# Nanobody mutations at the NosJ interface

The starting nanobody covers a surface of NosJ, from Actinomycetes, formed by a proline-rich loop near the N-terminus, several helical stretches and a loop in the later part of the chain.

Target sequence: MTSQRTTPRTPDGVPDLQEELAGLLQEDDPRRRLDSLETVVVLSYFARQAPGRTLPELPDAPRTIEGWVTWADQRSSAS

Starting nanobody: QVQLQESGGGLVQAGGSLRLSCAASGNIAFGSNYGWYRQAPGKEREFVAAISGLGITKYADSVKGRFTISRDNAKNTVYLQMNSLKPEDTAVYYCASNNGKYWGQGTQVTVSS

Predicted complex (target, then binder):
């Protein structure tokens, strides 16, 4: 376990979304383009947390960790 | 925005148990983490427990082994099971999400000796 790959904003708390995706994919660069298998892993992560809610389909799914974080934020920011 | 409403507080004798609920509604974020905090009279708010989107948990030392945080994603609800309650656990308990961006209004827990 190394904290240097995921530098959490809450060192005494639990990971946020970006930190969780980084750990799940073992990817420190939120801008690296994810392959199709990695994208399916992210889709599975969200499907477990949001049963019955609409998720993007390939090829329209975001292709970076940063893109997934932005996607999630957009859905939570609506009034 | 997401809205959080705590429930399940009340008066209980020392050694007893309570289960707090935090119902999330509105525009619930994907991948949100949640936490429970508490504030006793004359004291600063303190961390109690947190749970990540993947279910990773963390507890304050004072509650480890007695309190359990869990989440039910289908119901958008987070729970705090509080066992072996002590008078020192008396406080208003708050639910928070997204690293403290959103807060509920709190539920009172009172533990009598």
């Amino acid at each position: 376990m190394t904290s240097q790959r995921t530098t959490p904003r809450t060192p005494d708390g639990v990971p946020d979304l970006q930190e969780e995706l980084a750990g799940l994919l073992q990817e420190d660069d939120p801008r690296r383009r994810l392959d199709s298998l990695e994208t399916v892993v992210v889709l599975s992560y969200f499907a477990r947390q949001a049963p019955g809610r609409t998720l993007p389909e390939l090829p329209d799914a975001p292709r970076t960790i940063e893109g997934w974080v932005t996607w999630a934020d957009q859905r939570s920011s609506a009034s | 925005q997401v809205q959080l409403q705590e429930s399940g507080g009340g008066l209980v004798q020392a050694g007893g148990s309570l289960r707090l609920s935090c119902a999330a509604s509105g525009n619930i974020a994907f991948g949100s983490n949640y936490g429970w905090y508490r504030q006793a009279p004359g004291k600063e708010r303190e961390f109690v427990a947190a749970i990540s989107g993947l279910g990773i948990t963390k507890y304050a030392d004072s509650v480890k082994g007695r309190f359990t945080i869990s989440r039910d994603n289908a119901k958008n609800t987070v729970y705090l099971q509080m066992n072996s309650l002590k008078p020192e656990d008396t406080a208003v308990y708050y639910c928070a999400s997204n690293n403290g961006k959103y807060w509920g209004q709190g539920t009172q827990v009172t533990v009598s000796s």

Numbering is sequential along each chain, with no antibody scheme. All structures and binding effects here are computed predictions, not measurements. Each variant is built on the best design so far and compared with it, and its mutations carry forward only where stated.

## N to Y at positions 33 and 99

Here two tyrosines are examined, replacing binder N33 (CDR1), which hydrogen-bonds to target P15's backbone, and N99 (CDR3), which rests on target T10. Predicted binding is diminished.

Y33 lies against target V14, while Y99 reaches target D16 and L17, bonding to the latter's backbone. The new contacts may not repay the lost bond to P15.

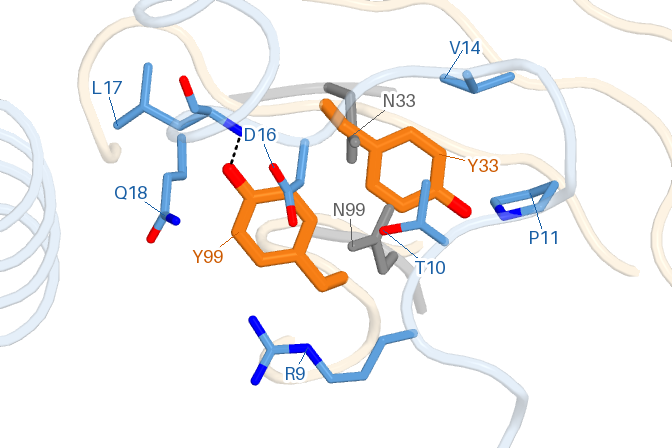
N to Y at positions 33 and 99 near target T10, V14, D16 and L17, with old side chains gray, new ones orange and target residues blue. In every panel, a dashed line is a polar contact in that particular model; the text goes by what most predictions agree on, which may be fewer bonds.

## A to V at position 29, F to W at 30, G to W at 53

In CDR1, A29 grazes target S76, and F30 nestles among target F46, A50, R53, L55, W71 and R75. In CDR2, G53's backbone bonds to target E20. The binder with these larger residues is predicted to stick far worse.

No reliable pose emerges. Crowding is plausible, but no single mutation can be blamed.

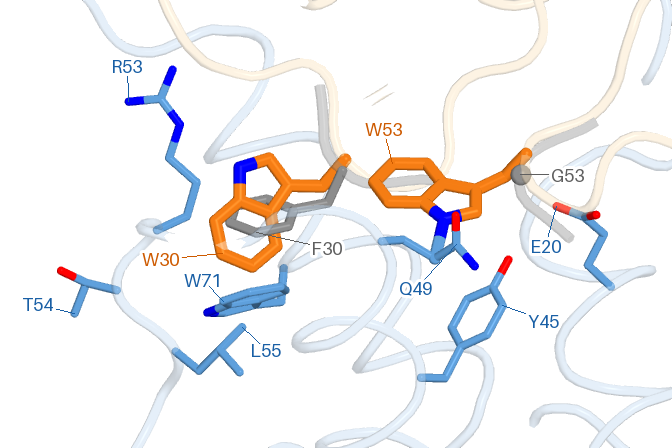
F to W at position 30 and G to W at 53, with target E20, Y45, L55 and W71.

## I to F at position 28, G to S at 53

Binder I28 (CDR1) and G53 use their backbones to hydrogen-bond to target R53 and E20, respectively. With phenylalanine and serine there, the modelled complex binds less tightly.

F28 leans on target A50 and R53 without the old bond, and S53 adds bonds to target E20 and Y45. These gains leave the decline unexplained, though serine may restrict a backbone that needs glycine's freedom.

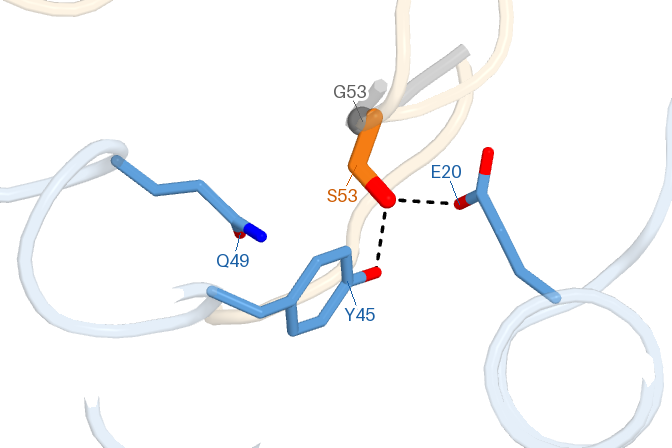
G to S at position 53, with target E20, Y45 and Q49.

## A to S at position 50, S to L at 52, Y to W at 102

In CDR2, A50 touches target V14, while S52 rests on target P15 and bonds to E20. Y102 (CDR3) skims target S76. Under these mutations, predicted affinity goes down sharply.

The binder cannot be placed confidently. Leucine lacks the hydroxyl that pairs with E20's carboxylate, which may contribute.

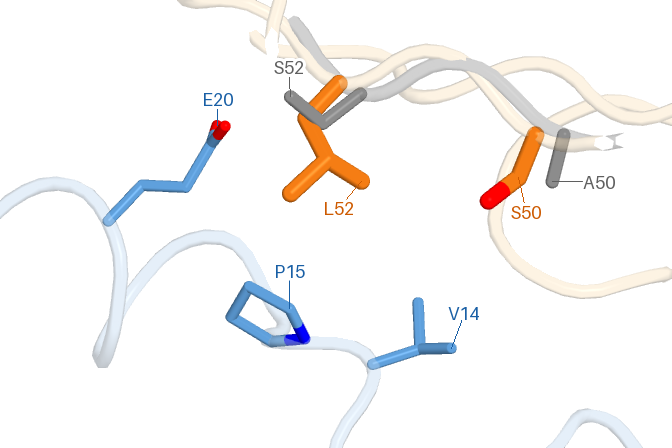
A to S at position 50 and S to L at 52, with target V14, P15 and E20.

## S to G at position 52, G to S at 53, N to S at 99

Here mutations at binder S52 and G53, both bonded to target E20, are examined with one at N99, which touches target T10. Computed binding is diminished.

S53 adds a bond to E20, but G52 and S99 hardly reach the target. The pose shifts, and binder G31 loses its backbone bond to target Q49. A hydroxyl at 53 seems no substitute for one at 52.

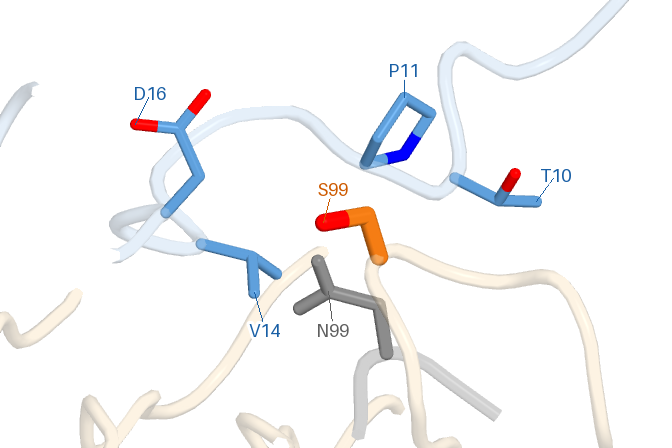
N to S at position 99, with target T10, P11, V14 and D16.

## I to L at position 51, S to A at 52

Binder I51 (CDR2) only brushes target V14, whereas S52 contacts target P15 and E20. The binder bearing leucine and alanine is expected to stick worse.

L51 makes no lasting contact. A52 keeps P15 but cannot bond to E20, again suggesting that the serine hydroxyl matters.

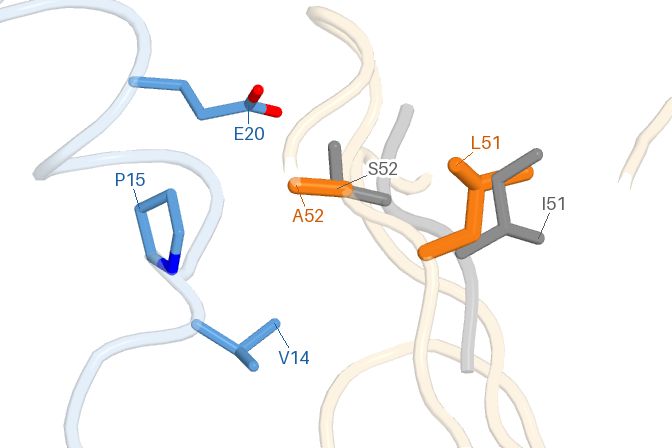
I to L at position 51 and S to A at 52, with target V14, P15 and E20.

## I to L at position 28, G to Y at 31, S to K at 52

The backbones of binder I28 and G31 (CDR1) bond to target R53 and Q49, respectively, and S52 bonds to target E20. The mutated complex is predicted to bind far less tightly.

No dependable pose results. Lysine could complement E20's charge, but may be too long for serine's place.

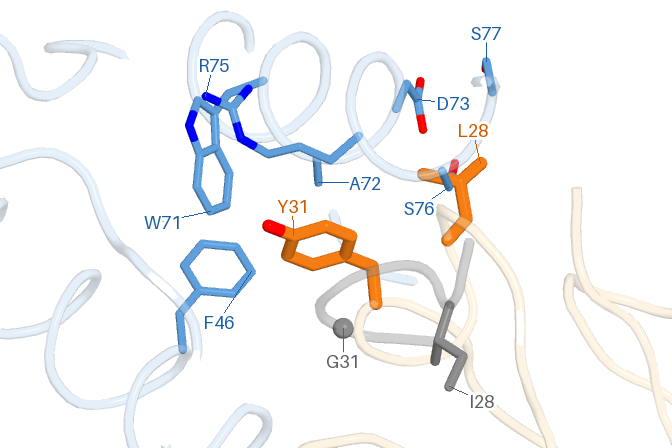
I to L at position 28 and G to Y at 31, laid onto the earlier pose, with target F46, W71 and R75.

## N to I at position 33, L to T at 54, N to S at 99

Binder N33 bonds to target P15, and N99 touches T10. L54 (CDR2) lies against target E20 and Y45, with a backbone bond to E20. Under these replacements, computed affinity drops steeply.

I33 meets target D16, while T54 and S99 add bonds to target E20 and T10, respectively. Losing the P15 bond and placing a nonpolar group beside an acid may hurt, but the contacts hardly explain so large a fall.

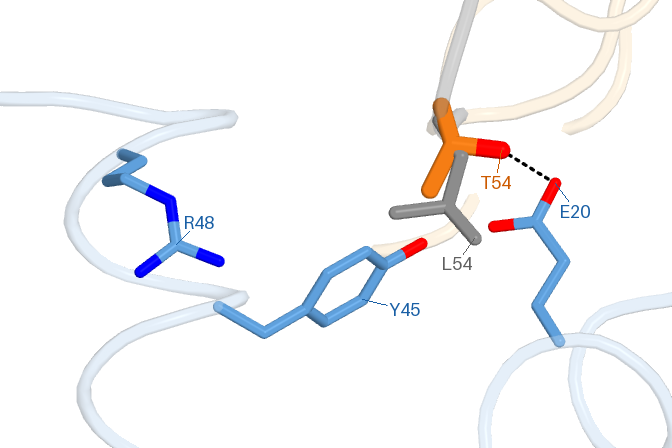
L to T at position 54, with target E20, Y45 and R48.

## A to T at position 29, I to W at 51, G to H at 53

Here three enlargements are examined. Binder A29 and I51 only graze target S76 and V14, respectively, while G53's backbone bonds to target E20. Predicted binding is greatly diminished.

The model finds no convincing pose. Two new rings in CDR2 may disrupt its fit against E20.

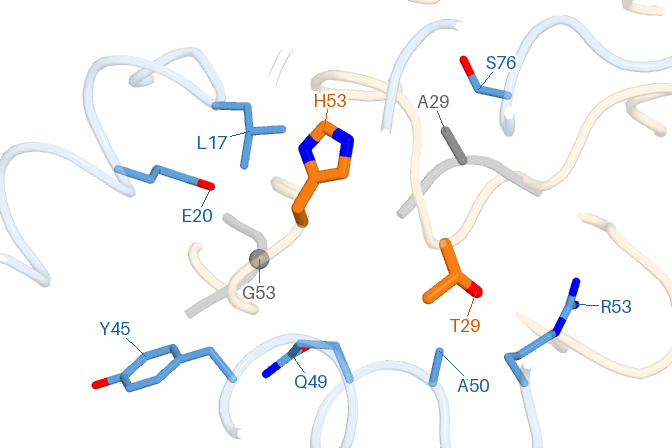
A to T at position 29 and G to H at 53, with target E20, Y45, Q49 and R53.

## S to W at position 32, A to F at 50

Binder S32 (CDR1) scarcely reaches target Q49, and A50 touches target V14. The binder bearing both aromatics is predicted to stick better and becomes the best design so far.

W32 meets target L17, F50 covers target V14 and P15, and binder N99 gains a bond to P15's backbone. The rings probably bury nonpolar surface that the small residues left open, though their contributions cannot be separated.

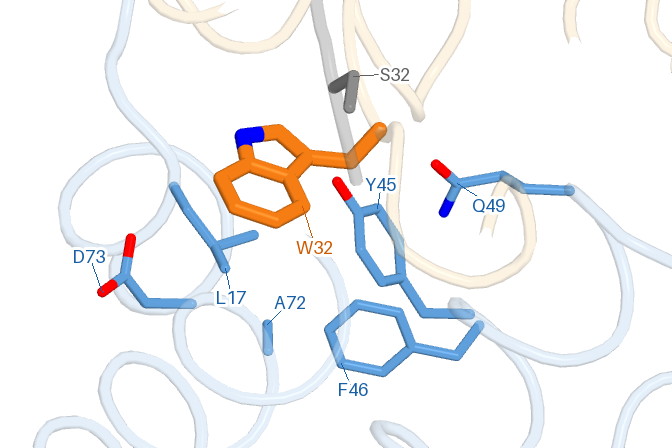
S to W at position 32, with target L17, Y45, F46 and Q49.

## F to L at position 30, F to Q at 50

Binder F30 now lies on target W71, R75 and S76, and F50 on target V14 and P15. With leucine and glutamine, the modelled complex binds about as tightly, so the best design so far stays.

In a shifted pose, L30 contacts target F46, W71, A72 and R75, and Q50 touches V14 and bonds to its backbone. Binder W32 leaves target L17. Gains and losses apparently balance, so neither ring seems essential.

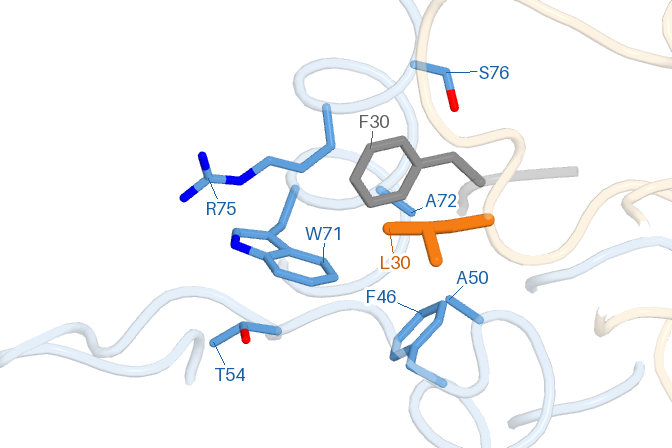
F to L at position 30, with target F46, W71, A72 and R75.

## A to I at position 29, F to Q at 30, F to Y at 50

Binder A29 now touches target R53, while F30 sits by target W71 and F50 covers V14 and P15. Under these mutations, expected affinity goes down sharply.

No pose is trustworthy. Polar glutamine may suit the W71 patch less than phenylalanine or leucine, although it is not tested alone.

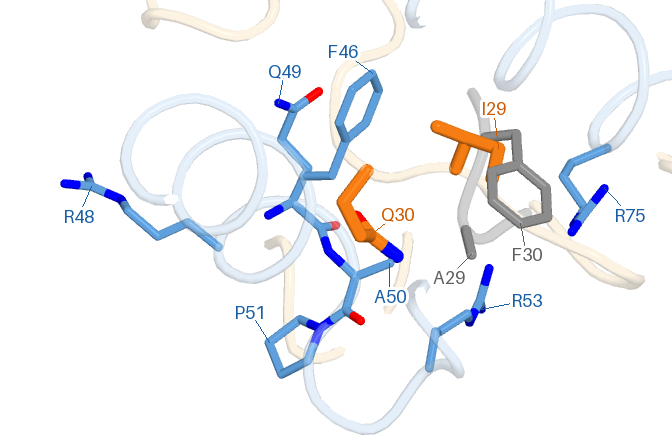
A to I at position 29 and F to Q at 30, laid onto the earlier pose, with target F46, A50, R53 and R75.

## A to P at position 29, W to S at 32, F to A at 50

Here proline at binder A29, beside target R53, is examined with reversions of W32, which touches target L17, and F50, which covers V14 and P15. Modelled binding is diminished.

The pose moves: P29 just brushes target S76, S32 loses L17, and binder A50 keeps only V14. This fits a benefit from the aromatic pair, though proline may also distort CDR1.

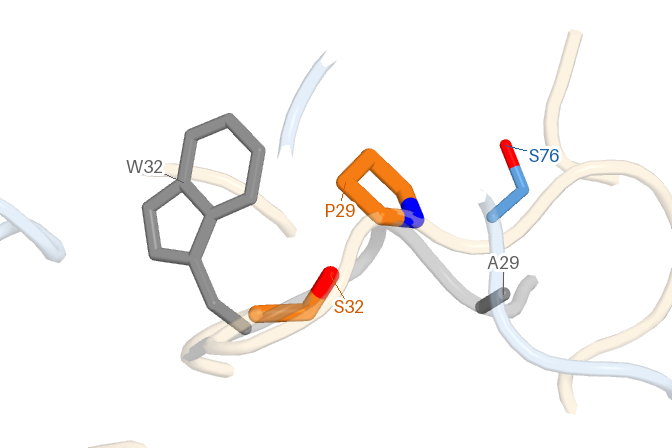
A to P at position 29 and W to S at 32, with the old binder laid onto the new pose, beside target S76.

## A to L at position 29, G to K at 31, L to I at 54

Binder A29 touches target R53, and G31 grazes target Q49. L54 contacts target E20, L24 and Y45. The binder bearing these mutations is predicted to stick far better and becomes the best design so far.

L29 settles among target A47, A50, R53 and L55, I54 lies on target Y45 and R48, and K31 remains marginal. Binder W32 gains target F46 and Q49, and G53 gains a backbone bond to Q49. Leucine plausibly fills a largely nonpolar hollow, but the three mutations share the credit.

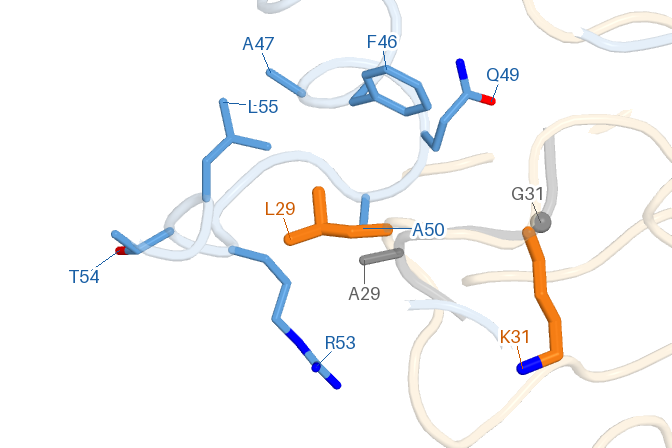
A to L at position 29 and G to K at 31, with target A47, Q49, A50, R53 and L55.

## L to A at position 29, G to S at 53

Binder L29 occupies that hollow, and G53's backbone bonds to target E20, R48 and Q49. With alanine and serine, the complex is predicted to bind far less tightly.

No confident placement remains. Emptying the hollow, disturbing the closely bonded glycine, or both could be responsible.

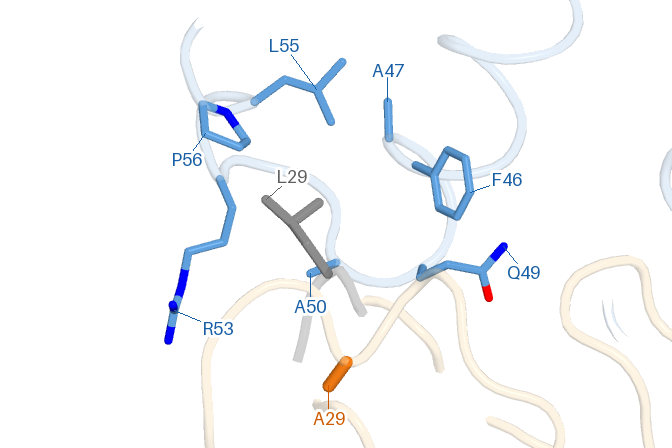
L to A at position 29, laid onto the earlier pose, with target A47, A50, R53 and L55.

## L to F at position 29, F to L at 50

Binder L29 contacts target A47, A50, R53 and L55, and F50 covers target V14 and P15. Under this exchange, computed affinity goes down greatly.

F29 additionally reaches target T54 and P56, but L50 loses P15, and binder W32 loses target F46 and Q49. The larger ring may push CDR1 out of place, though the change at 50 could also contribute.

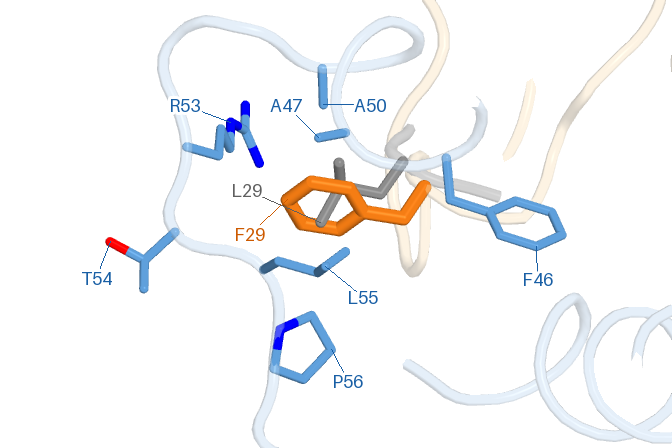
L to F at position 29, with target A47, A50, R53, T54, L55 and P56.

## What NosJ wants from a binder

The best design overall carries A to L at position 29, G to K at 31, S to W at 32, A to F at 50 and L to I at 54. It is predicted to bind far better than the start, with a confidently modelled interface.

Final nanobody: QVQLQESGGGLVQAGGSLRLSCAASGNILFKWNYGWYRQAPGKEREFVAFISGIGITKYADSVKGRFTISRDNAKNTVYLQMNSLKPEDTAVYYCASNNGKYWGQGTQVTVSS

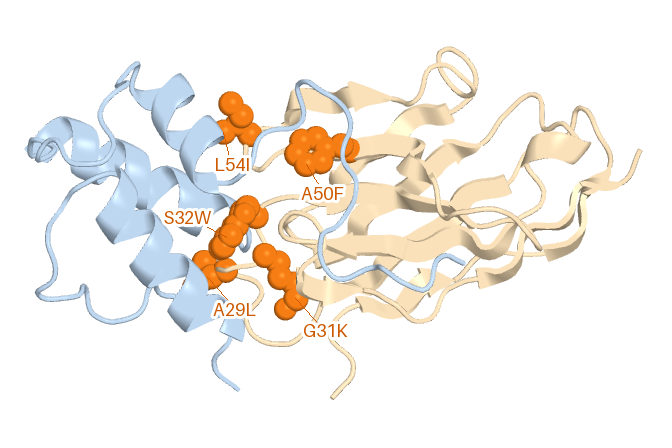
The final complex, with the target pale blue, the binder pale orange and side chains differing from the start as orange spheres.

The predictions favor a hydrophobic CDR1: leucine at 29 beside target A47 and L55, phenylalanine or perhaps leucine at 30 against target F46 and W71, and tryptophan at 32 across target L17, Y45 and F46. In CDR2 they favor phenylalanine at 50 over target V14 and P15 (glutamine may also serve) and isoleucine at 54 against target Y45.

They also favor keeping S52 and G53 to hydrogen-bond with target E20, and asparagines at binder positions 33 and 99, the latter bonding to target P15's backbone. Every variant altering one of these four fares worse, although always with other mutations present. Bulky residues at 52 or 53 and a polar one at 30 look best avoided, and extra contacts alone do not ensure better predicted binding.